# Antibody Fv changes at an HNH endonuclease surface

An arginine on one strand, lying against an antibody tryptophan and paired with a glutamate, was the most distinctive residue of this site on an HNH endonuclease from Mesorhizobium.

Target sequence: MPDTGGRRKRGSEWKLSNAHEVRQLVRVQCGLCNVRRWYQPGDLKEIFGDIEAELVGSKMSCERCGKHEFMHVETQNPTARERQGIRVRRLAEIRVIRRVLWRDED

Starting Fv: VH: QVQLVQSGSEVKKPGASVTVSCKASGYTFTKHPIHWVRQAPGQGLEWIGWIDPDGGETNYGQKFEDRVSMTRETSISTAYMELRSLRSDDTAVYYCLTNILRGDEYNAYWGQGTLVTVSS VL: DIQMTQSPSTLSASVGDRVTITCRASQTIKKGLAWYQQKPGKAPNILIYKADTLINGVPARFSGGGSGTEFTLTISGLQPDDFATYYCQQFGGFHYTFGQGTKVEIK

Structure prediction before any mutation:
């Protein structure tokens, strides 16, 4: 089947906003523990900004082992059958904490 | 203390299905995925897939995706692997295994293996 | 999937020898590599994970090295118990894959 030229972004980054627009999920998996979590791209964008989806792994740690160096990320659009076996983790809240820094005058 | 005990050997005809069980003890079953790996006689190790017992999510190797189903029963700490539409080249020892990190100590624990023979 | 290529396929050595087994990945796996030892009729035993970290209880004569796409397992001072088949296994992708194995035989 020939590529119509509009199906793949050649020479461009695949960002969280791009994944969101096409209704993908972001699959994050720890290679050491094999713990897998599914996220909405829009939720991740709210946390990390509109970065490349594949960079999400470097910003997350495994909830079972605490390590970050083996986190793997892929954008996917699971089929209805596949979705029966997954649960999407959703952003509940971002808290902003104000921190006061002082300096002395010369 | 961590132990994985598999079901006994099986002899099957081509076209049949087989289910191998893997009963876990000595750790919290729902905290660690169970992997399945096979080894044909005189051959190397081949990864089939894994199941996360917490929720039942699976990840299958591309070669097996259309023929394998992995399930678990958490109340008896047991994982199951079903392989359908058996062929003679599915003859192998089938292993379950889990990887456990306790503090800074990592280890891999394997079941004893289950020989599945597919012949007419 | 990430392909793992081991060399050599078979290695003949004597007790006391230093032997080195090489594993190459088809794409970078950083340090996402484990080494296993298997004896006939037994399940494999893990020796090393994260490319270079010894599993508790594994003798110090075993060592691992490398990152990215090139990895080594070295046995310094080969013992009779070390004649076995060794496999590398990657966990740098979403699926595991194993190298084809290296059989270490007595010379």
């Amino acid at each position: 089947m020939p590529d119509t030229g509009g199906r793949r972004k050649r020479g461009s980054e695949w960002k969280l906003s791009n994944a969101h627009e096409v209704r993908q999920l972001v699959r994050v998996q720890c290679g050491l523990c094999n713990v897998r979590r599914w996220y909405q791209p829009g939720d991740l964008k709210e946390i990390f900004g509109d970065i490349e989806a594949e960079l999400v792994g470097s910003k997350m740690s495994c909830e079972r082992c605490g390590k970050h160096e083996f986190m793997h990320v892929e954008t996917q659009n699971p089929t209805a059958r596949e979705r029966q076996g997954i649960r999407v983790r959703r952003l509940a809240e971002i808290r902003v904490i104000r921190r006061v820094l002082w300096r002395d005058e010369d | 203390q961590v132990q994985l005990v598999q079901s006994g050997s099986e002899v099957k005809k081509p076209g049949a299905s087989v289910t191998v069980s893997c009963k876990a003890s000595g750790y919290t079953f729902t905290k660690h995925p169970i992997h399945w790996v096979r080894q044909a006689p005189g051959q190397g190790l081949e990864w089939i897939g894994w199941i996360d017992p917490d929720g039942g999510e699976t990840n299958y190797g591309q070669k097996f995706e259309d023929r394998v189903s992995m399930t678990r029963e958490t109340s008896i700490s047991t994982a199951y692997m079903e392989l359908r539409s058996l062929r003679s080249d599915d003859t192998a020892v089938y292993y379950c295994l889990t990887n456990i990190l306790r503090g800074d100590e990592y280890n891999a624990y394997w079941g004893q293996g289950t020989l599945v023979t597919v012949s007419s | 999937d990430i392909q793992m290529t081991q060399s050599p396929s078979t290695l003949s050595a004597s007790v006391g020898d230093r032997v080195t087994i090489t594993c190459r990945a088809s794409q970078t796996i950083k340090k996402g590599l484990a080494w296993y030892q298997q004896k006939p009729g037994k399940a494999p035993n893990i020796l090393i994970y994260k490319a270079d970290t010894l599993i508790n209880g594994v003798p110090a004569r075993f060592s691992g090295g490398g990152s990215g796409t090139e990895f080594t397992l070295t046995i310094s001072g080969l013992q009779p118990d070390d004649f076995a088949t060794y496999y590398c296994q990657q966990f740098g992708g979403f699926h595991y894959t194993f190298g084809q194995g290296t059989k270490v035989e007595i010379k």

All structures and binding outcomes here were computed, and none was tested by experiment. Antibody residues carry HC (heavy chain) or LC (light chain), and residues without a prefix are the target's. Numbering is sequential along each chain. Each candidate was made from the running best and compared with it, beginning with the starting Fv.

## HC D52E and LC F91Y

HC D52 in CDR-H2 grazed R64, while LC F91 in CDR-L3 packed against the loop residues G31, L32 and F70. All told, the variant with HC D52E and LC F91Y was predicted to bind more weakly. Neither new side chain could be placed with confidence, so the contacts offered no explanation.

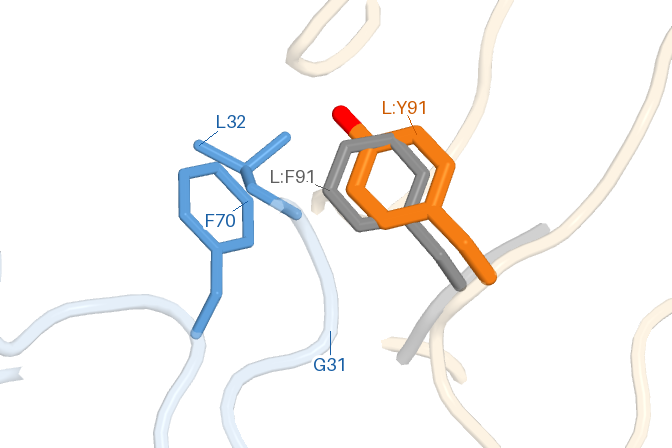
LC F91Y beside target G31, L32 and F70, with the old side chain gray, the new one orange and target residues blue. Throughout, dashed lines are the polar contacts of just the one model drawn; a bond that most other predictions lack is treated as absent in the text.

## HC N59D

HC N59 in CDR-H2 lay against the strand arginine, R36, and hydrogen-bonded to it. For this binder, HC N59D helped predicted binding. The aspartate kept the packing and formed salt bridges with R27 and R36, while HC D54 picked up one with R87. Aspartate is about the size of asparagine, so it probably supplied a complementary charge without crowding the arginines. This became the running best.

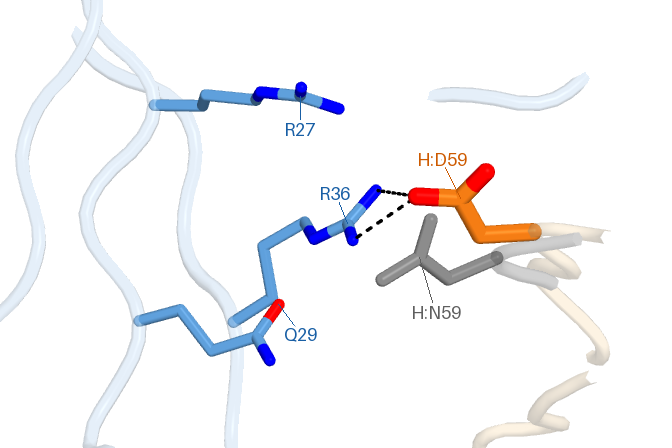
HC N59D with target R27, Q29 and R36.

## HC D59N and LC F94D

HC D59 paired with R27 and R36, and LC F94 in CDR-L3 covered R27, Q29, H72, V73 and E74. With HC D59N and LC F94D, the computed call was worse. LC D94 took over the salt bridges to both arginines, while HC N59 only brushed R36. Moving the charge apparently did not make up for the lost packing. The candidate was dropped.

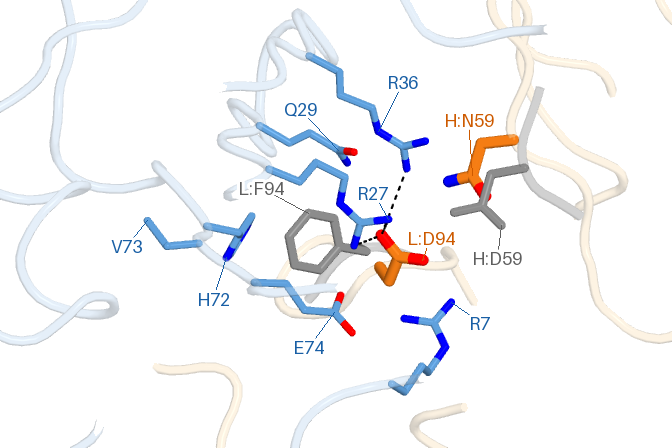
LC F94D and HC D59N near target R27, Q29, R36 and H72.

## HC D59P and LC F91L

HC D59 held its arginine salt bridges, and LC F91 rested on G31, L32 and F70 with a backbone hydrogen bond to H72. The modelled verdict on HC D59P with LC F91L was a loss. The proline merely packed on R36, the leucine hardly reached G31, and the pose shifted. Losing either the charge or the aromatic ring could have been responsible.

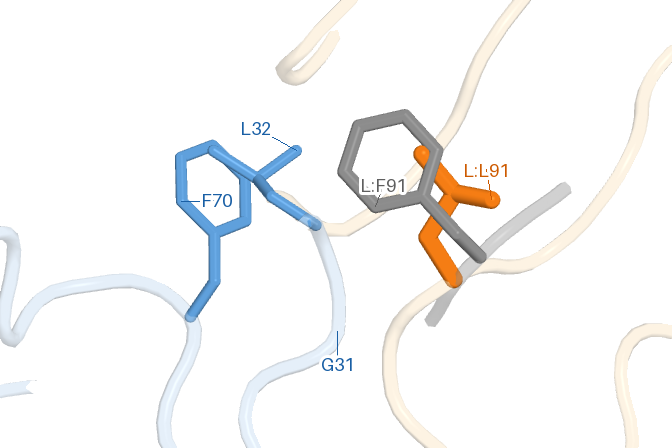
LC F91L with target G31, L32 and F70.

## HC L101F and HC Y106F

In CDR-H3, HC L101 packed on C65 and K67, while HC Y106 lay against L32 and hydrogen-bonded to its backbone. After HC L101F and HC Y106F, predicted affinity was lower. HC F101 extended its contacts to L32, but HC F106 had no hydroxyl for the backbone bond. That missing bond was a plausible cause, though this pair could not establish it.

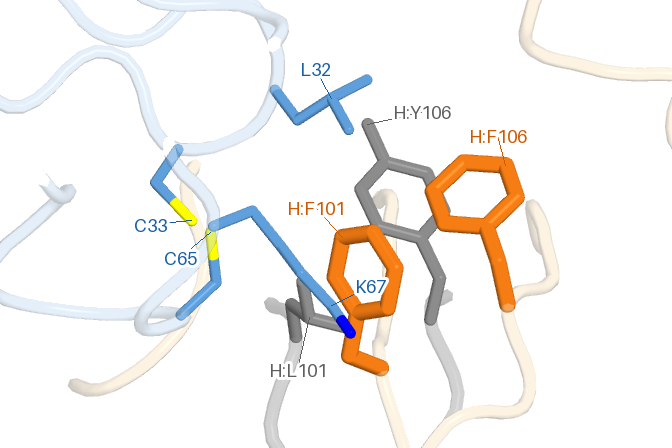
HC L101F and HC Y106F with target L32, C33, C65 and K67.

## HC H35T and LC G93M

HC H35 in CDR-H1 packed against the strand residue N34 and hydrogen-bonded to it. LC G93 in CDR-L3 skimmed H72. Overall, the variant with HC H35T and LC G93M was expected to bind more strongly. The threonine kept the hydrogen bond, and HC W50 and LC Y96 now packed on N34, perhaps using room left by the histidine. The methionine made little contact. Both changes entered the running best.

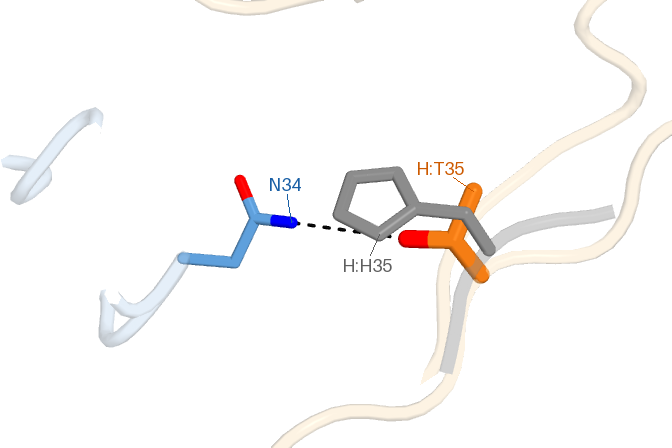
HC H35T beside target N34.

## HC K31D and LC F94V

HC K31 in CDR-H1 packed on R64 and made a backbone hydrogen bond with it. LC F94 spanned R27, Q29 and H72 through E74. Together, HC K31D and LC F94V helped modelled binding. The aspartate added a salt bridge to R64, while the valine retained R27, Q29 and H72. HC T35 lost its bond to N34. Removing a positive charge beside an arginine may have helped, as may the more compact valine. Both changes were carried forward.

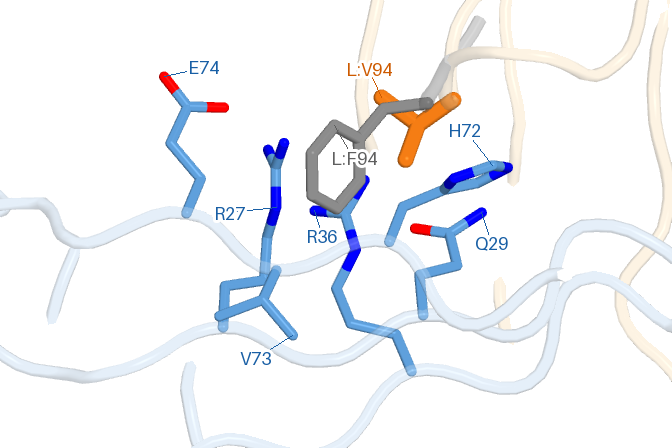
LC F94V near target R27, Q29, H72, V73 and E74.

## HC Y106F and LC V94F

HC Y106 hydrogen-bonded to the L32 backbone, and LC V94 sat on R27, Q29 and H72. For HC Y106F with LC V94F, the prediction came out worse. LC F94 regained V73 and E74, but HC F106 lost the backbone bond, and HC N99 switched its hydrogen bond from N34 to the L32 backbone. Broader packing apparently did not offset the missing hydroxyl, or was itself unhelpful.

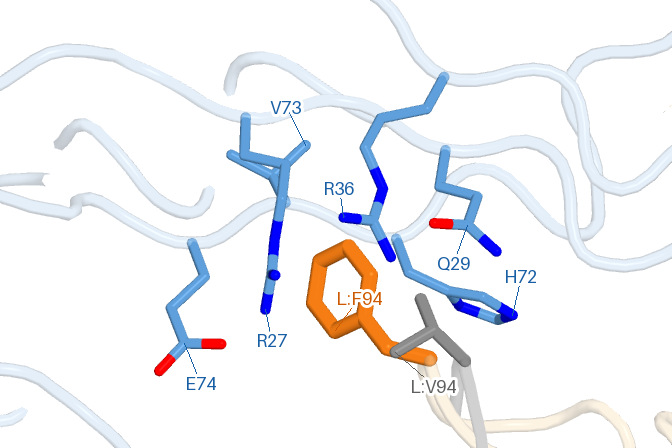
LC V94F near target R27, Q29, H72, V73 and E74.

## HC D31T and LC Y96T

HC D31 formed a salt bridge with R64, and LC Y96 in CDR-L3 hydrogen-bonded to N34. The computed verdict on HC D31T with LC Y96T was neutral. HC T31 kept the packing and backbone bond to R64, while LC T96 had no stable contact. Unless the effects cancelled, neither the salt bridge nor the tyrosine's bond was essential. The running best stood.

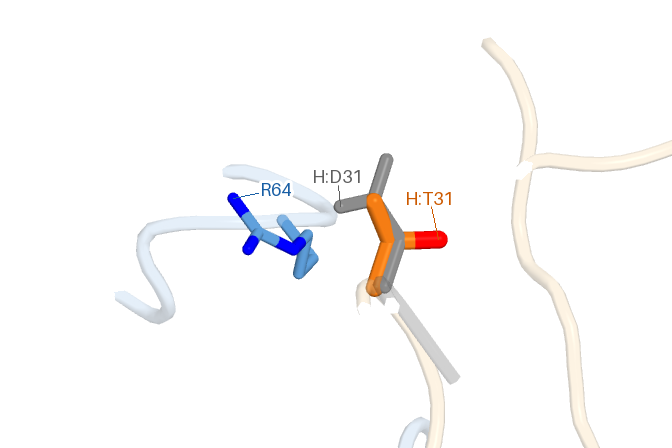
HC D31T beside target R64.

## HC D31K and HC D59N

HC D31 and HC D59 formed salt bridges with R64 and R36, respectively. After the reversions HC D31K and HC D59N, expected affinity was far lower. Both residues still packed and hydrogen-bonded, but the salt bridges were gone. Removing negative charge and adding positive charge probably suited this arginine-rich surface poorly.

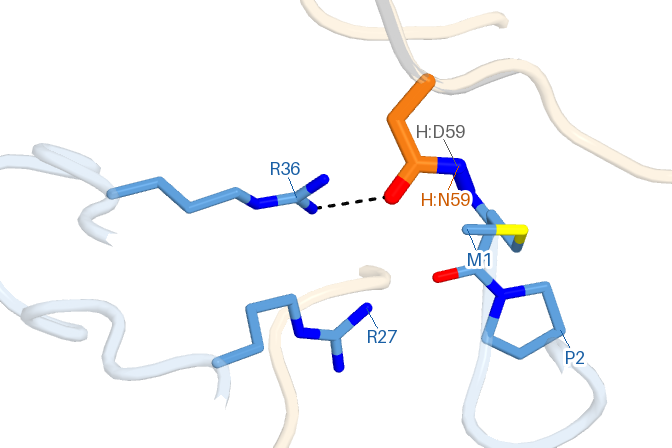
HC D59N near target R27 and R36.

## HC D59S and LC G32S

HC D59 packed on R36 and paired with its charge, while LC G32 in CDR-L1 lightly touched F70. On balance, the variant with HC D59S and LC G32S was predicted to bind more weakly. HC S59 offered R36 only a hydrogen bond, and LC S32 stayed marginal to F70. As with asparagine, a neutral polar group seemed a poor substitute for the carboxylate.

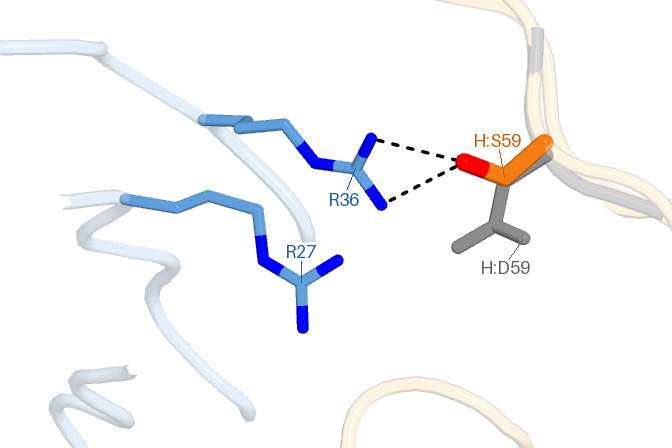
HC D59S near target R27 and R36.

## HC D54Y and HC Y106F

HC D54 in CDR-H2 held the loop residue R87 through a salt bridge and a backbone hydrogen bond. HC Y106 bonded to the L32 backbone. In the model, HC D54Y with HC Y106F hindered binding severely. HC Y54 scarcely reached R87, and HC F106 again kept only its packing. The drop exceeded those of the earlier HC Y106F candidates, suggesting that the R87 interactions also mattered.

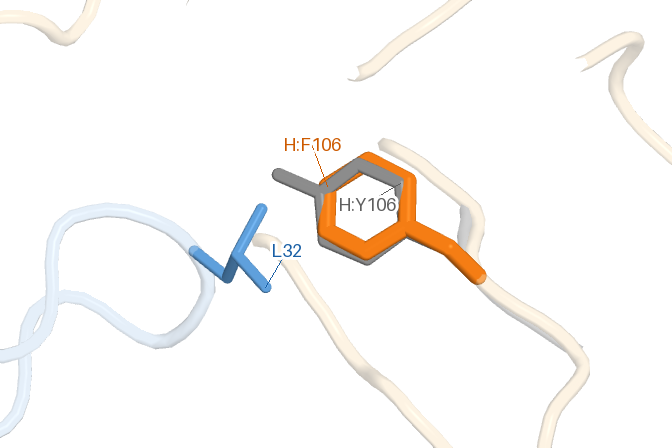
HC Y106F beside target L32.

## LC M93G

LC M93 sat at the fringe of H72. For LC M93G alone, the computed call was no appreciable difference. Glycine touched H72 just as lightly. This suggested that the earlier joint gain owed more to HC H35T, although the background had since changed. The running best kept its methionine.

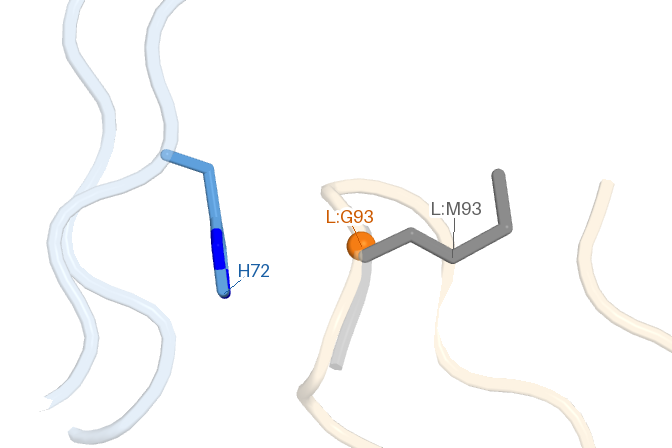
LC M93G beside target H72.

## HC G103E and LC K31V

HC G103 in CDR-H3 grazed K67, and LC K31 in CDR-L1 packed on F70. The predicted verdict on HC G103E with LC K31V was a loss. The glutamate found no steady partner despite the nearby lysine, and the valine still packed on F70. The contacts did not explain the decline.

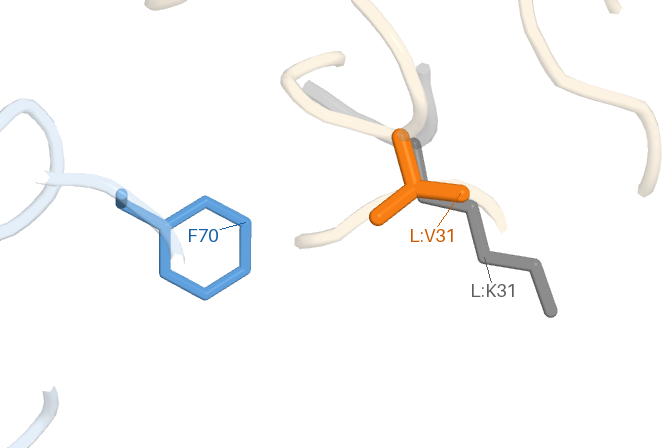
LC K31V beside target F70.

## LC G32W and LC V94S

LC G32 made slight contact with F70, while LC V94 packed on R27, Q29 and H72. After LC G32W and LC V94S, modelled affinity was much lower. The tryptophan lay against F70 and H72, and the serine traded the valine's packing for a hydrogen bond to R27. Crowding by the large ring, loss of the valine's nonpolar surface, or both could account for this.

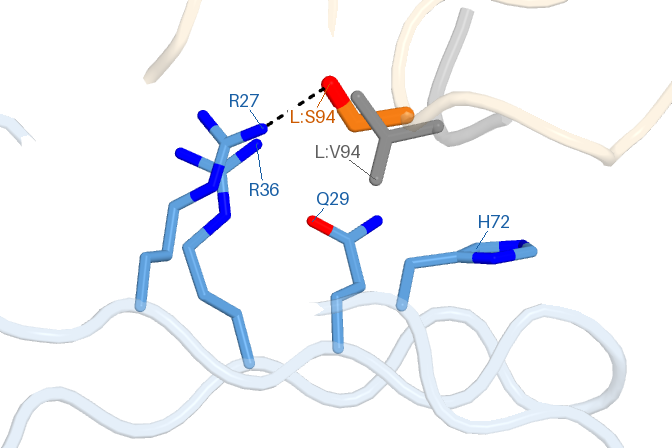
LC V94S near target R27, Q29, R36 and H72.

## HC E57N and LC K50R

HC E57 in CDR-H2 formed a salt bridge with R36 and both packed on and hydrogen-bonded to W38. LC K50 in CDR-L2 rested on F70. Taken together, HC E57N and LC K50R gave a variant expected to bind far more weakly. The shorter, neutral asparagine contacted G85 instead, while the arginine kept F70 and added a salt bridge to E69. Giving up R36 and W38 was the likelier cause.

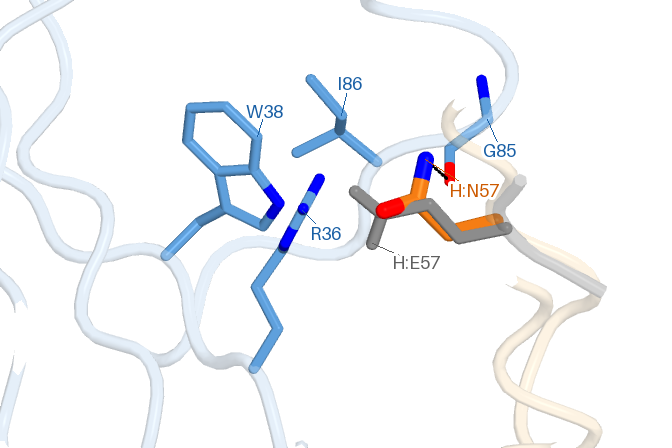
HC E57N with target R36, W38, G85 and I86.

## HC L101F and LC Y96E

HC L101 lay on C65 and K67, and LC Y96 hydrogen-bonded to N34. For this binder, HC L101F with LC Y96E was roughly neutral for predicted binding. The phenylalanine added L32 and C33, while the glutamate only brushed G31 and N34. Both positions appeared tolerant, which pointed to HC Y106F in the earlier loss involving HC L101F. Neither change was kept.

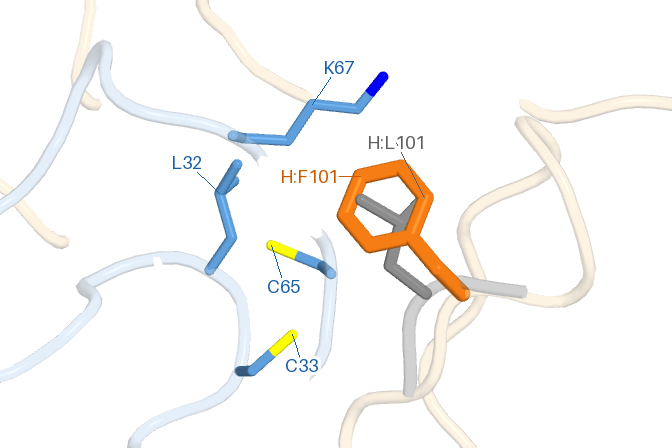
HC L101F with target L32, C33, C65 and K67.

## HC P33A

HC P33 in CDR-H1 packed on the strand residues N34 and V35. For HC P33A alone, the computed call was far worse. Alanine kept N34 but lost V35, HC H32 came off R64, and HC N99 lost its bond to N34, though HC T35 regained one. The proline ring probably both filled space and held the loop in shape.

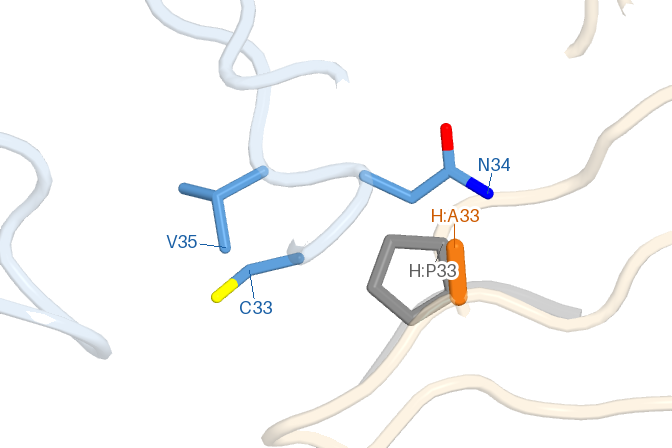
HC P33A with target C33, N34 and V35.

## The final design

The best design overall carried HC K31D, HC H35T, HC N59D, LC G93M and LC F94V. It was predicted to bind far better than the starting Fv, with a confidently modelled interface.

Final Fv: VH: QVQLVQSGSEVKKPGASVTVSCKASGYTFTDHPITWVRQAPGQGLEWIGWIDPDGGETDYGQKFEDRVSMTRETSISTAYMELRSLRSDDTAVYYCLTNILRGDEYNAYWGQGTLVTVSS VL: DIQMTQSPSTLSASVGDRVTITCRASQTIKKGLAWYQQKPGKAPNILIYKADTLINGVPARFSGGGSGTEFTLTISGLQPDDFATYYCQQFGMVHYTFGQGTKVEIK

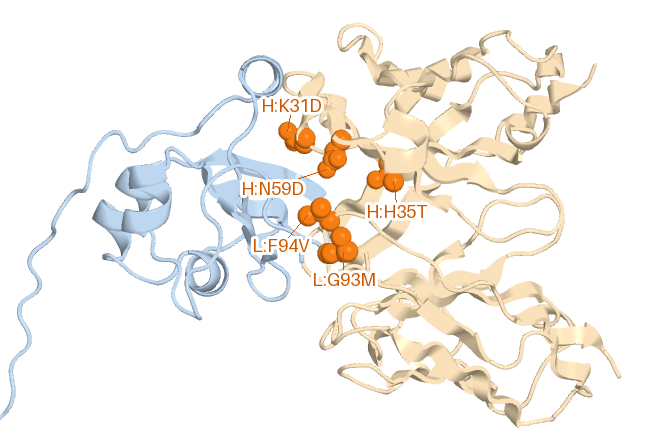
The final complex, with the target pale blue, the binder pale orange and side chains that differ from the start as orange spheres.

## What the target wanted

The predictions favored acidic side chains facing the target's arginines: HC D59 and HC E57 at R36, and HC D54 at R87. The aspartate at HC 59 had the clearest support, from a change made alone. At HC 31, facing R64, aspartate or threonine appeared acceptable, and lysine less so.

Around N34 and V35, they favored proline at HC 33 and probably the small threonine at HC 35. The L32 and F70 patch suited aromatic residues, namely LC F91 and HC Y106, whose hydroxyl reached the target backbone. A compact nonpolar valine served at LC 94. LC 93, LC 96 and HC 101 tolerated the alternatives tried in at least one candidate.

The predictions argued against neutralizing the CDR-H2 acids at HC 54, 57 and 59, replacing HC P33 with alanine, or removing the HC Y106 hydroxyl. Polar residues at LC 94 and bulk at LC 32 were also suspect, although, like many changes here, they were tried only in pairs.